# A nanobody against a YcnI-like protein

The surface we are looking at is a set of strands, bordered by loops and short stretches of helix, where aromatic and aliphatic side chains mix with a few acidic ones. It belongs to our target, a YcnI-like domain-containing protein from Gluconobacter, and the binder that covers it is a nanobody.

Here is the target, possibly a single domain of the protein: MNRQILLAVAGFASVLGTAHAANVTPVKPIEHHVCMALDAPDDVMMDTHHPISFMSAPDPSATVISDASVVMAIDTVEPKKNGYALAMTYTLQPAWISTKWLKPYSVVHPGVTCTPYVMSNGKLGFDFKHHQH

And here is the starting nanobody: EVQLVESGGGVVQPGGSLRLSCAASGFPFSKYSMSWVRQAPGKGPEWVSSINVHDGEKLYADSVKGRFTISRDNSKNTLYLQMNSLRPEDTALYYCAKELGPGGGYFDYSSQGTLVTVSS

The two are predicted to dock like this:
Amino acid sequence: MNRQILLAVAGFASVLGTAHAANVTPVKPIEHHVCMALDAPDDVMMDTHHPISFMSAPDPSATVISDASVVMAIDTVEPKKNGYALAMTYTLQPAWISTKWLKPYSVVHPGVTCTPYVMSNGKLGFDFKHHQH
Amino acid sequence: EVQLVESGGGVVQPGGSLRLSCAASGFPFSKYSMSWVRQAPGKGPEWVSSINVHDGEKLYADSVKGRFTISRDNSKNTLYLQMNSLRPEDTALYYCAKELGPGGGYFDYSSQGTLVTVSS
């Protein structure tokens, strides 16, 4: 069982390592998914009137499921449609996200490897590995 | 610039209560899960509680369940920890932490901490 402890990393204002919530651990990687992150300008990220959202379909007029997470698992098999990519919610349900502000996780967070996982509570999670150089 | 500023620490007798606050700025607070972490003198950090951004689910370390309550107010960009039935072993530096991503308890920023001392 791999439990990680919060670490401070030299060279940052406050950069912490990993700490898992009690009794929630990675179970298995999610196949055919890669980590991507939202990388929008601050004014877009902070706009509560027009939040970046998970949608029920690849269409800006579809039903909003929820606000999008800042890190997400993006399906590598399903083609992008109408400028949307297939993702999943925290409860592992399909959701569509506009690709406008998506970037590969490693571009947004250099030195961090991200892998999507099913967690021991049955929810979406991620394993992050930090490279301190 | 991400900032996390905590307050509400102090000295309290066993059985007492304290409420900690963590004011956040410089990031879209409502899009991130948040946690409380504590570090007792001479010990390593110990995760205390988290509140999940996706569904508001609250998680607690076994040592604090039933005594501590995490909450957040997204309109005020503030995270809270209500600590009841305090014990001497709760004495620690308490700080809040911003999660790097959902579900993993990985943090990229923390506050500097507020001291809670539980003694008679």
């Amino acid at each position: 069982m791999n439990r990680q402890i919060l670490l401070a990393v030299a060279g940052f204002a406050s950069v912490l390592g990993t700490a898992h919530a009690a009794n929630v651990t990675p179970v298995k990687p999610i196949e055919h998914h890669v980590c991507m992150a939202l990388d929008a300008p601050d004014d877009v990220m902070m706009d509560t009137h027009h939040p970046i959202s998970f949608m029920s379909a690849p269409d800006p007029s579809a039903t909003v499921i929820s606000d999008a997470s800042v890190v997400m698992a993006i399906d590598t098999v399903e083609p992008k449609k109408n400028g949307y990519a297939l993702a999943m919610t925290y409860t592992l349900q399909p959701a569509w996200i506009s690709t406008k502000w998506l970037k590969p996780y490693s571009v947004v967070h250099p030195g961090v490897t991200c892998t999507p996982y099913v967690m021991s509570n049955g929810k979406l999670g991620f394993d992050f590995k930090h490279h301190q150089h | 610039e991400v900032q996390l500023v905590e307050s509400g620490g102090g000295v309290v007798q066993p059985g007492g209560s304290l409420r900690l606050s963590c004011a956040a700025s410089g990031f879209p607070f409502s899009k991130y899960s948040m946690s409380w972490v504590r570090q007792a003198p001479g010990k390593g950090p110990e995760w205390v509680s988290s509140i999940n951004v996706h569904d508001g689910e609250k998680l607690y370390a076994d040592s604090v369940k039933g005594r501590f309550t995490i909450s957040r107010d997204n309109s005020k960009n503030t995270l809270y920890l209500q600590m009841n039935s305090l014990r001497p072993e709760d004495t620690a530096l308490y700080y809040c932490a911003k999660e790097l991503g959902p579900g993993g308890g990985y943090f990229d920023y923390s506050s500097q901490g507020t001291l809670v001392t539980v003694s008679s």

Numbering runs sequentially along each chain, with no antibody scheme. Nothing here is measured in a lab: every structure and every verdict comes from a computational model. We compare each mutant with the best design so far, which we call the reference.

## The nanobody's binding loops

We begin in the third binding loop, CDR3, with G to R at position 103, which is predicted to be damaging. A flexible glycine becomes long and charged, but the model places neither design reliably, so no contact explains the result.

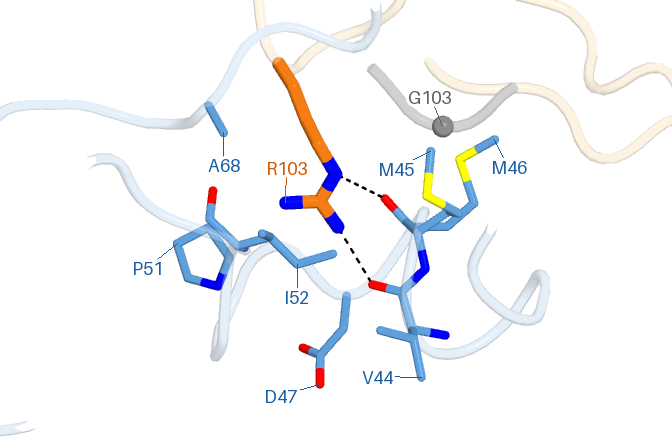
G to R at position 103 near target M45, M46 and D47, with the old binder laid onto the new pose; the old side chain is gray, the new one orange and target residues blue. The close-ups each come from a single predicted structure, whose polar contacts are dashed; the discussion ignores those that don't recur across predictions.

In the first loop, K to I at position 31 makes the nanobody less likely to bind, by the model. Charge gives way to a branched hydrocarbon, and again we have no dependable pose to interpret.

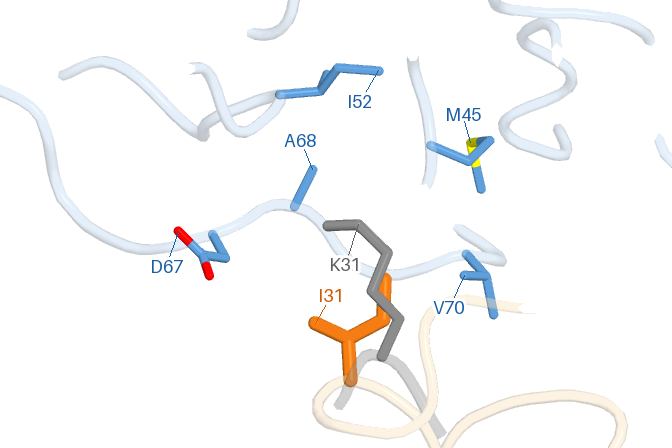
K to I at position 31, with target M45, D67 and V70.

In the second loop, H to Y at position 54 is predicted to be advantageous. A definite pose now emerges, with binder Y54 resting against target S69 and Y90. The larger aromatic ring plausibly makes a better partner for the target's tyrosine. This mutant becomes the reference.

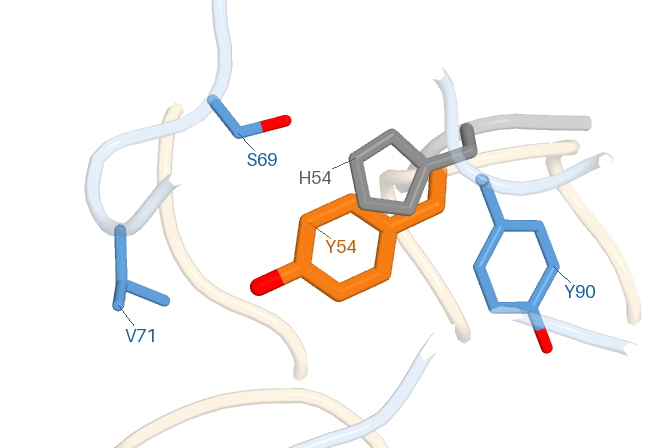
H to Y at position 54, with target S69, V71 and Y90.

## The target's strands and the Y90 loop

Now we pair Y to G at position 54 with P to I at position 102, and the mutant is predicted to be damaging. Besides removing that ring, it replaces a proline that lies against target Y90, G125 and F126 and shares a backbone hydrogen bond with F126. The pose becomes uncertain, and either replacement could be responsible.

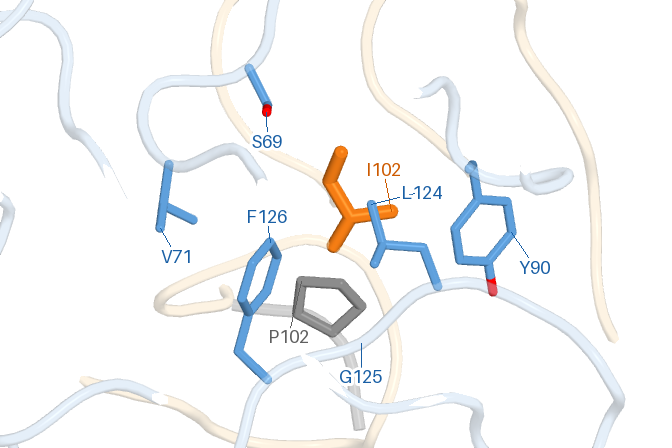
P to I at position 102, with target Y90, G125 and F126.

With G to I at position 101 and Y to D at position 106, binding is less likely, by the model. Binder G101 only grazes target V71 and F128, whereas Y106 hydrogen-bonds to target D127 and leans on D127 and F128. The mutant has no reliable placement. Putting one acid beside another may be the trouble, though crowding at 101 is also possible.

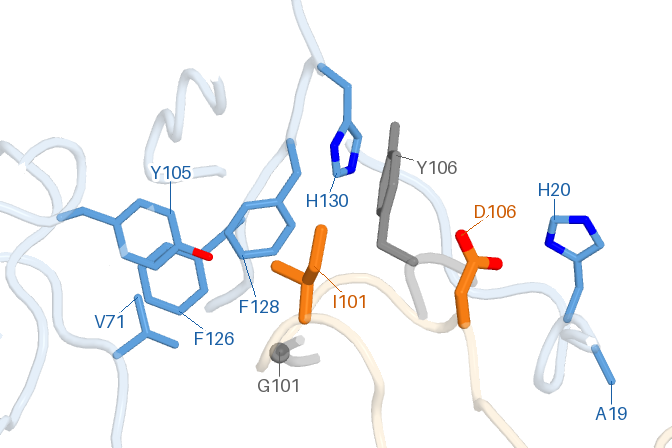
G to I at position 101 and Y to D at position 106, with target V71, F126 and F128.

D to M at position 55 is predicted to be damaging. In the reference, this aspartate sits against target Y90 and forms a salt bridge with target K123. With methionine the model cannot settle on a pose, so a short, polar side chain may fit better here.

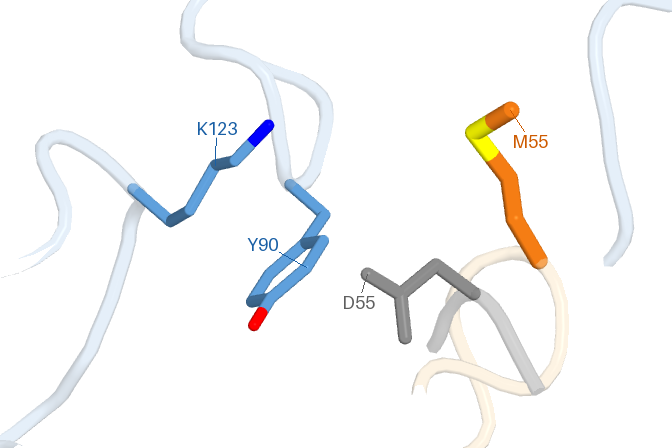
D to M at position 55, with target Y90 and K123.

Next, Y to F at position 32 is predicted to be tolerated, with essentially no change. The pose moves, but either ring lies against target V70, suggesting that the hydroxyl is dispensable. The reference keeps its tyrosine.

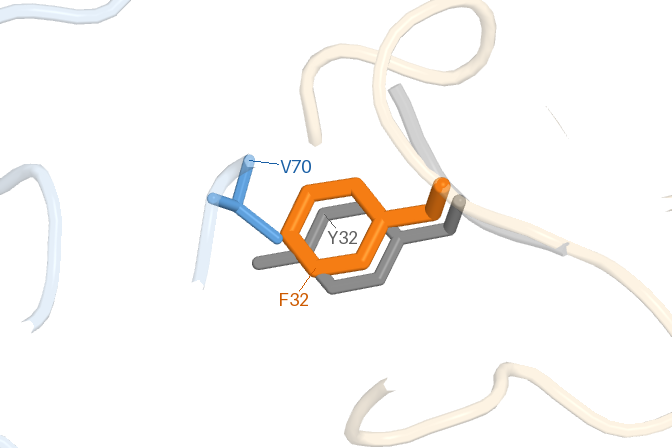
Y to F at position 32, with target V70.

Combining K to D at position 31 with Y to V at position 109 makes binding far less likely, by the model. Binder K31 forms a salt bridge with target D67 and contacts target V70, while binder Y109 has no consistent partner. No clear pose survives. Repulsion from D67 is a reasonable guess, but we cannot exclude an effect of position 109 on the nanobody's own shape.

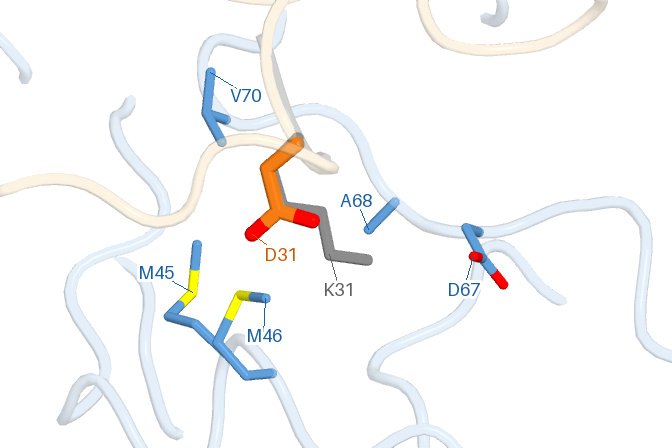
K to D at position 31 near target D67 and V70, with the mutant laid onto the earlier design's pose.

Y to R at position 54 is predicted to be severely damaging. We lose the ring that meets target S69 and Y90, and the placement turns unreliable. A flexible, charged chain seems a poor substitute for tyrosine's broad face.

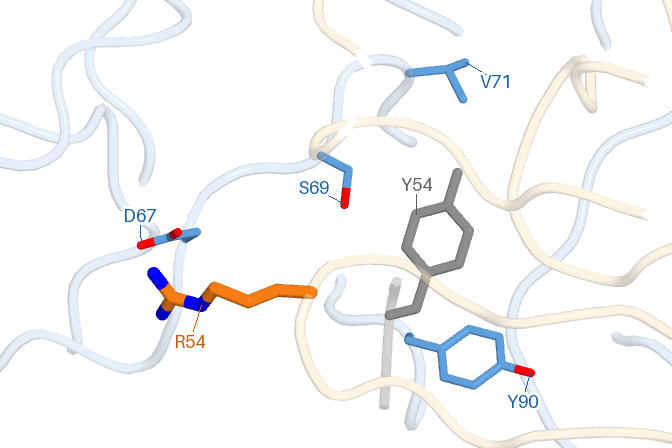
Y to R at position 54 near target S69 and Y90, with the mutant laid onto the earlier design's pose.

Take P to D at position 102 together with G to P at position 105. This mutant is far less likely to bind, by the model, and has no convincing pose. Aspartate brings charge to where proline meets target Y90 and F126. The new proline, meanwhile, stiffens the loop where glycine brushes target L16 and H20. Either could account for the loss.

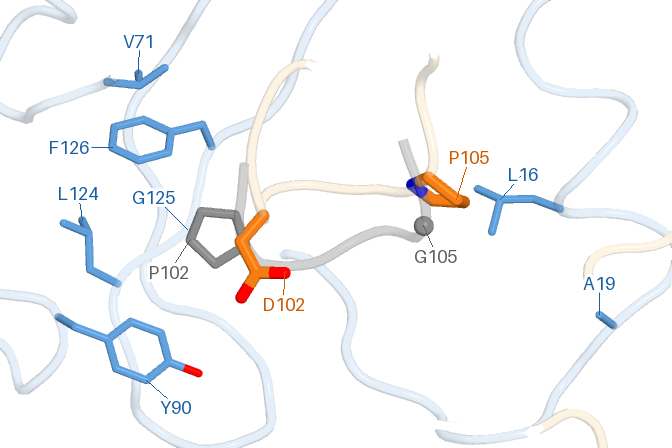
P to D at position 102 and G to P at position 105, with target L16, Y90 and F126.

## From the target's N-terminal loop to its strands

G to V at position 103, with F to Y at position 107, is predicted to be strongly advantageous. The pose changes, and the light contacts of position 103 move from target M119 and F126 to A21 and V24. Binder F107 lies against target L16 and makes a backbone hydrogen bond with target A8, whereas Y107 rests on target A19.

Notice the costs: binder D55 loses its salt bridge, and binder P102 loses its contact with target G125 and its hydrogen bond to F126. The contacts do not readily explain so large a gain, and we cannot credit either replacement alone. Both go into the new reference.

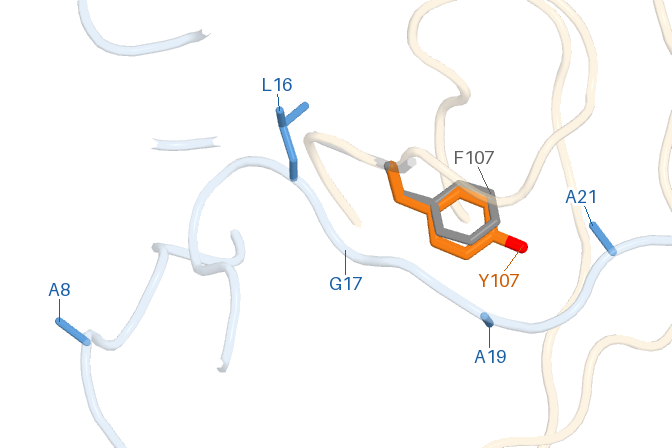
F to Y at position 107, with target A8, L16 and A19.

L to T at position 100 leaves the nanobody far less likely to bind, by the model. Leucine sits against target F128, while the smaller, more polar threonine only skims target F128 and Y105. In the altered pose, binder N52 gains packing with target Y90, and binder Y106 trades its hydrogen bond and packing with target D127 for contact with H130. Leucine may therefore help hold CDR3 in position.

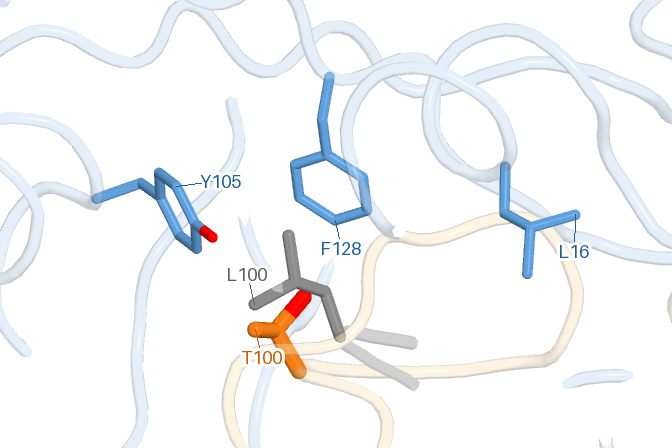
L to T at position 100, with target L16, Y105 and F128.

Back in the first loop, Y to K at position 32 is predicted to be highly damaging. The ring on target V70 is gone, and so is any trustworthy pose. Since phenylalanine is tolerated, that nonpolar valine appears to favor a ring over a charged chain.

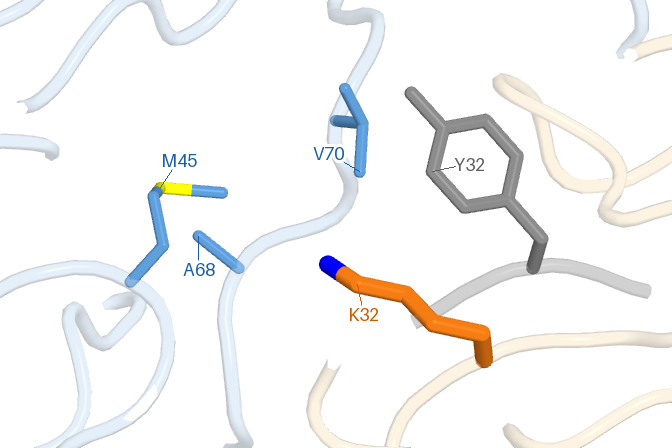
Y to K at position 32, with target M45, A68 and V70.

With D to F at position 108, binding becomes far less likely, by the model. The aspartate makes only glancing contact with target S14 and L16, which hardly explains why the mutant cannot be placed reliably. Perhaps it supports the shape of CDR3.

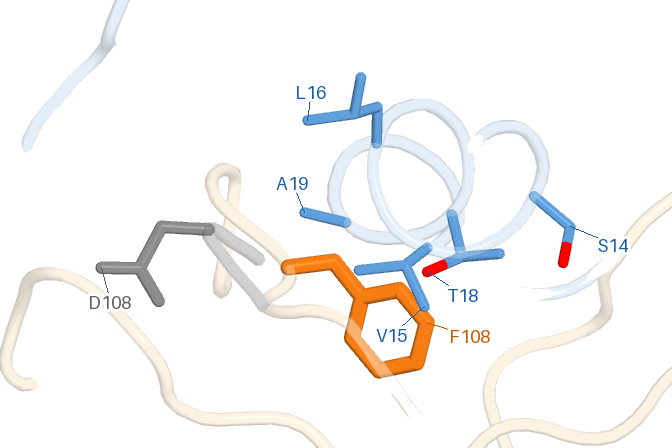
D to F at position 108, with target S14 and L16.

## The helical patch and the flanking loops

P to M at position 28 is predicted to be tolerated, about level with the reference. Proline contacts target M45 and M46. Methionine keeps both and reaches target D42, while the pose adjusts and binder K31 picks up target M46. The added contacts bring no clear benefit, so proline stays.

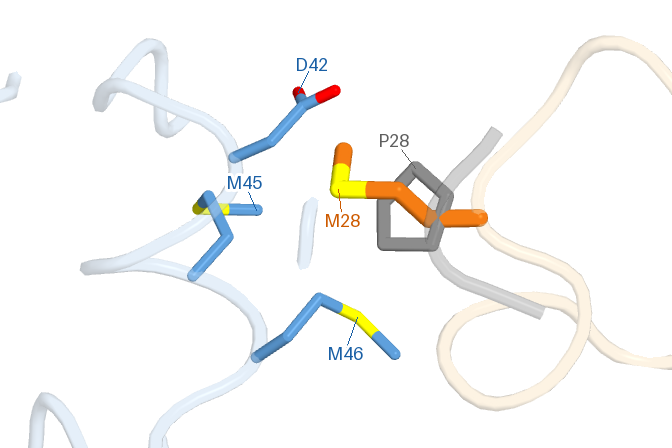
P to M at position 28, with target D42, M45 and M46.

Together, G to F at position 105 and Y to I at position 107 are predicted to be very damaging. In the reference, the glycine lightly touches target G17, T18, A19 and A21, and the tyrosine lies on A19. The mutant's pose is unresolved. Added bulk at 105, the lost ring at 107, or both may disturb the fit against this loop.

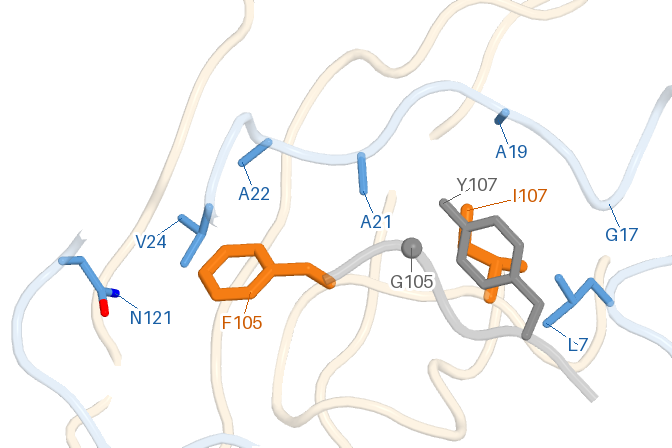
G to F at position 105 and Y to I at position 107, with target G17, A19 and A21.

A mutant carrying D to V at position 55 and G to S at position 105 is much less likely to bind, by the model. Valine keeps the contact with target Y90, but serine leaves the N-terminal loop for target F128. As the nanobody moves, its P102 regains target G125 and its W47 loses target A22. Binder Y106 switches its hydrogen bond and packing from target D127 to H130. That echoes the threonine mutant at position 100, suggesting a less favorable arrangement, though we cannot say which replacement drives it.

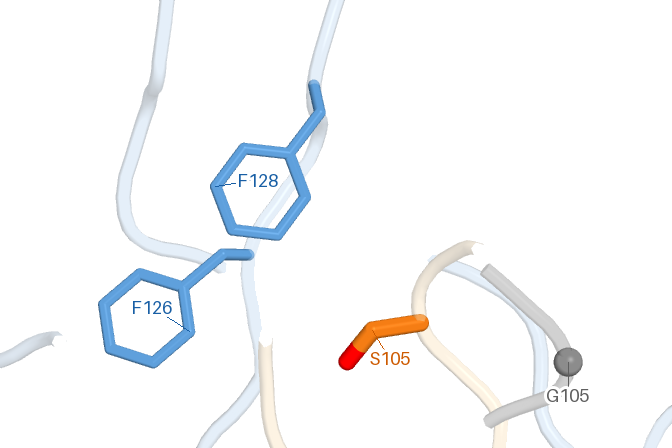
G to S at position 105 near target F126 and F128, with the old binder laid onto the new pose.

Y to H at position 54 with V to G at position 103 restores two starting residues, and is predicted to be strongly damaging. Histidine keeps target Y90 but loses S69. Glycine brushes target H20, V24 and M119, where valine brushes A21 and V24. The pose also moves, and binder Y106 stops packing against target D127. Binder Y107 is still present, so it evidently cannot sustain the whole gain alone.

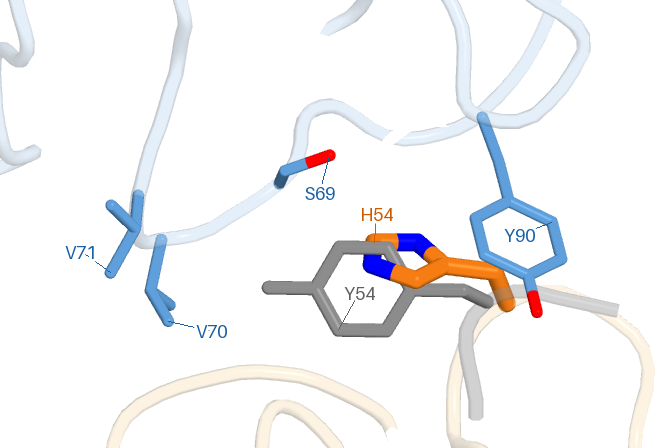
Y to H at position 54, with target S69, V70, V71 and Y90.

## The interface as a whole

Our best design carries H to Y at position 54, G to V at position 103 and F to Y at position 107. By the model, it is far more likely to bind than the starting nanobody, and its interface is predicted with confidence.

Here is its sequence: EVQLVESGGGVVQPGGSLRLSCAASGFPFSKYSMSWVRQAPGKGPEWVSSINVYDGEKLYADSVKGRFTISRDNSKNTLYLQMNSLRPEDTALYYCAKELGPVGGYYDYSSQGTLVTVSS

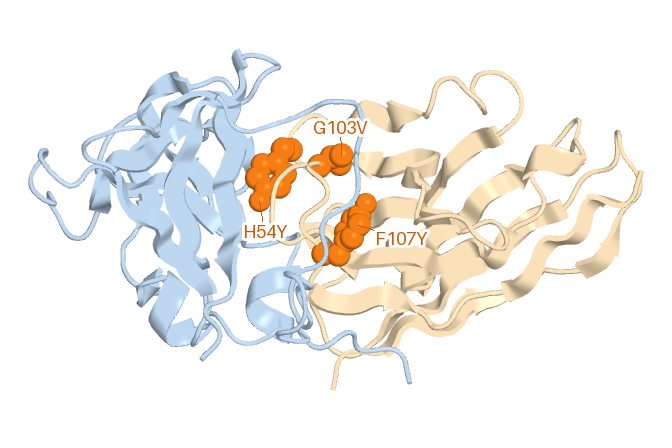
The final complex, with the target pale blue, the binder pale orange and the side chains that differ from the start as orange spheres.

So what does this target want? Around target S69 and Y90, the predictions favor tyrosine at binder position 54, our only gain isolated to a single replacement. Binder D55 and P102 also rest against Y90, and binder N52 hydrogen-bonds to it. Near target V70, they favor an aromatic ring at binder position 32 and lysine at 31, with either proline or methionine at 28 against the target's methionines.

In CDR3, they favor leucine at 100 against target F128 and tyrosine at 106 bonded to target D127. Valine at 103 and tyrosine at 107 are favored as a pair beside the target's N-terminal loop, which binder W47 also contacts. Glycine at 105 looks worth keeping, although it only ever changes alongside another position.

The predictions argue against swapping the binder's contacting rings for charged side chains, or its aspartates at 55 and 108 for hydrophobic ones. They also disfavor changes that draw binder Y106 away from target D127, even when new contacts appear in exchange.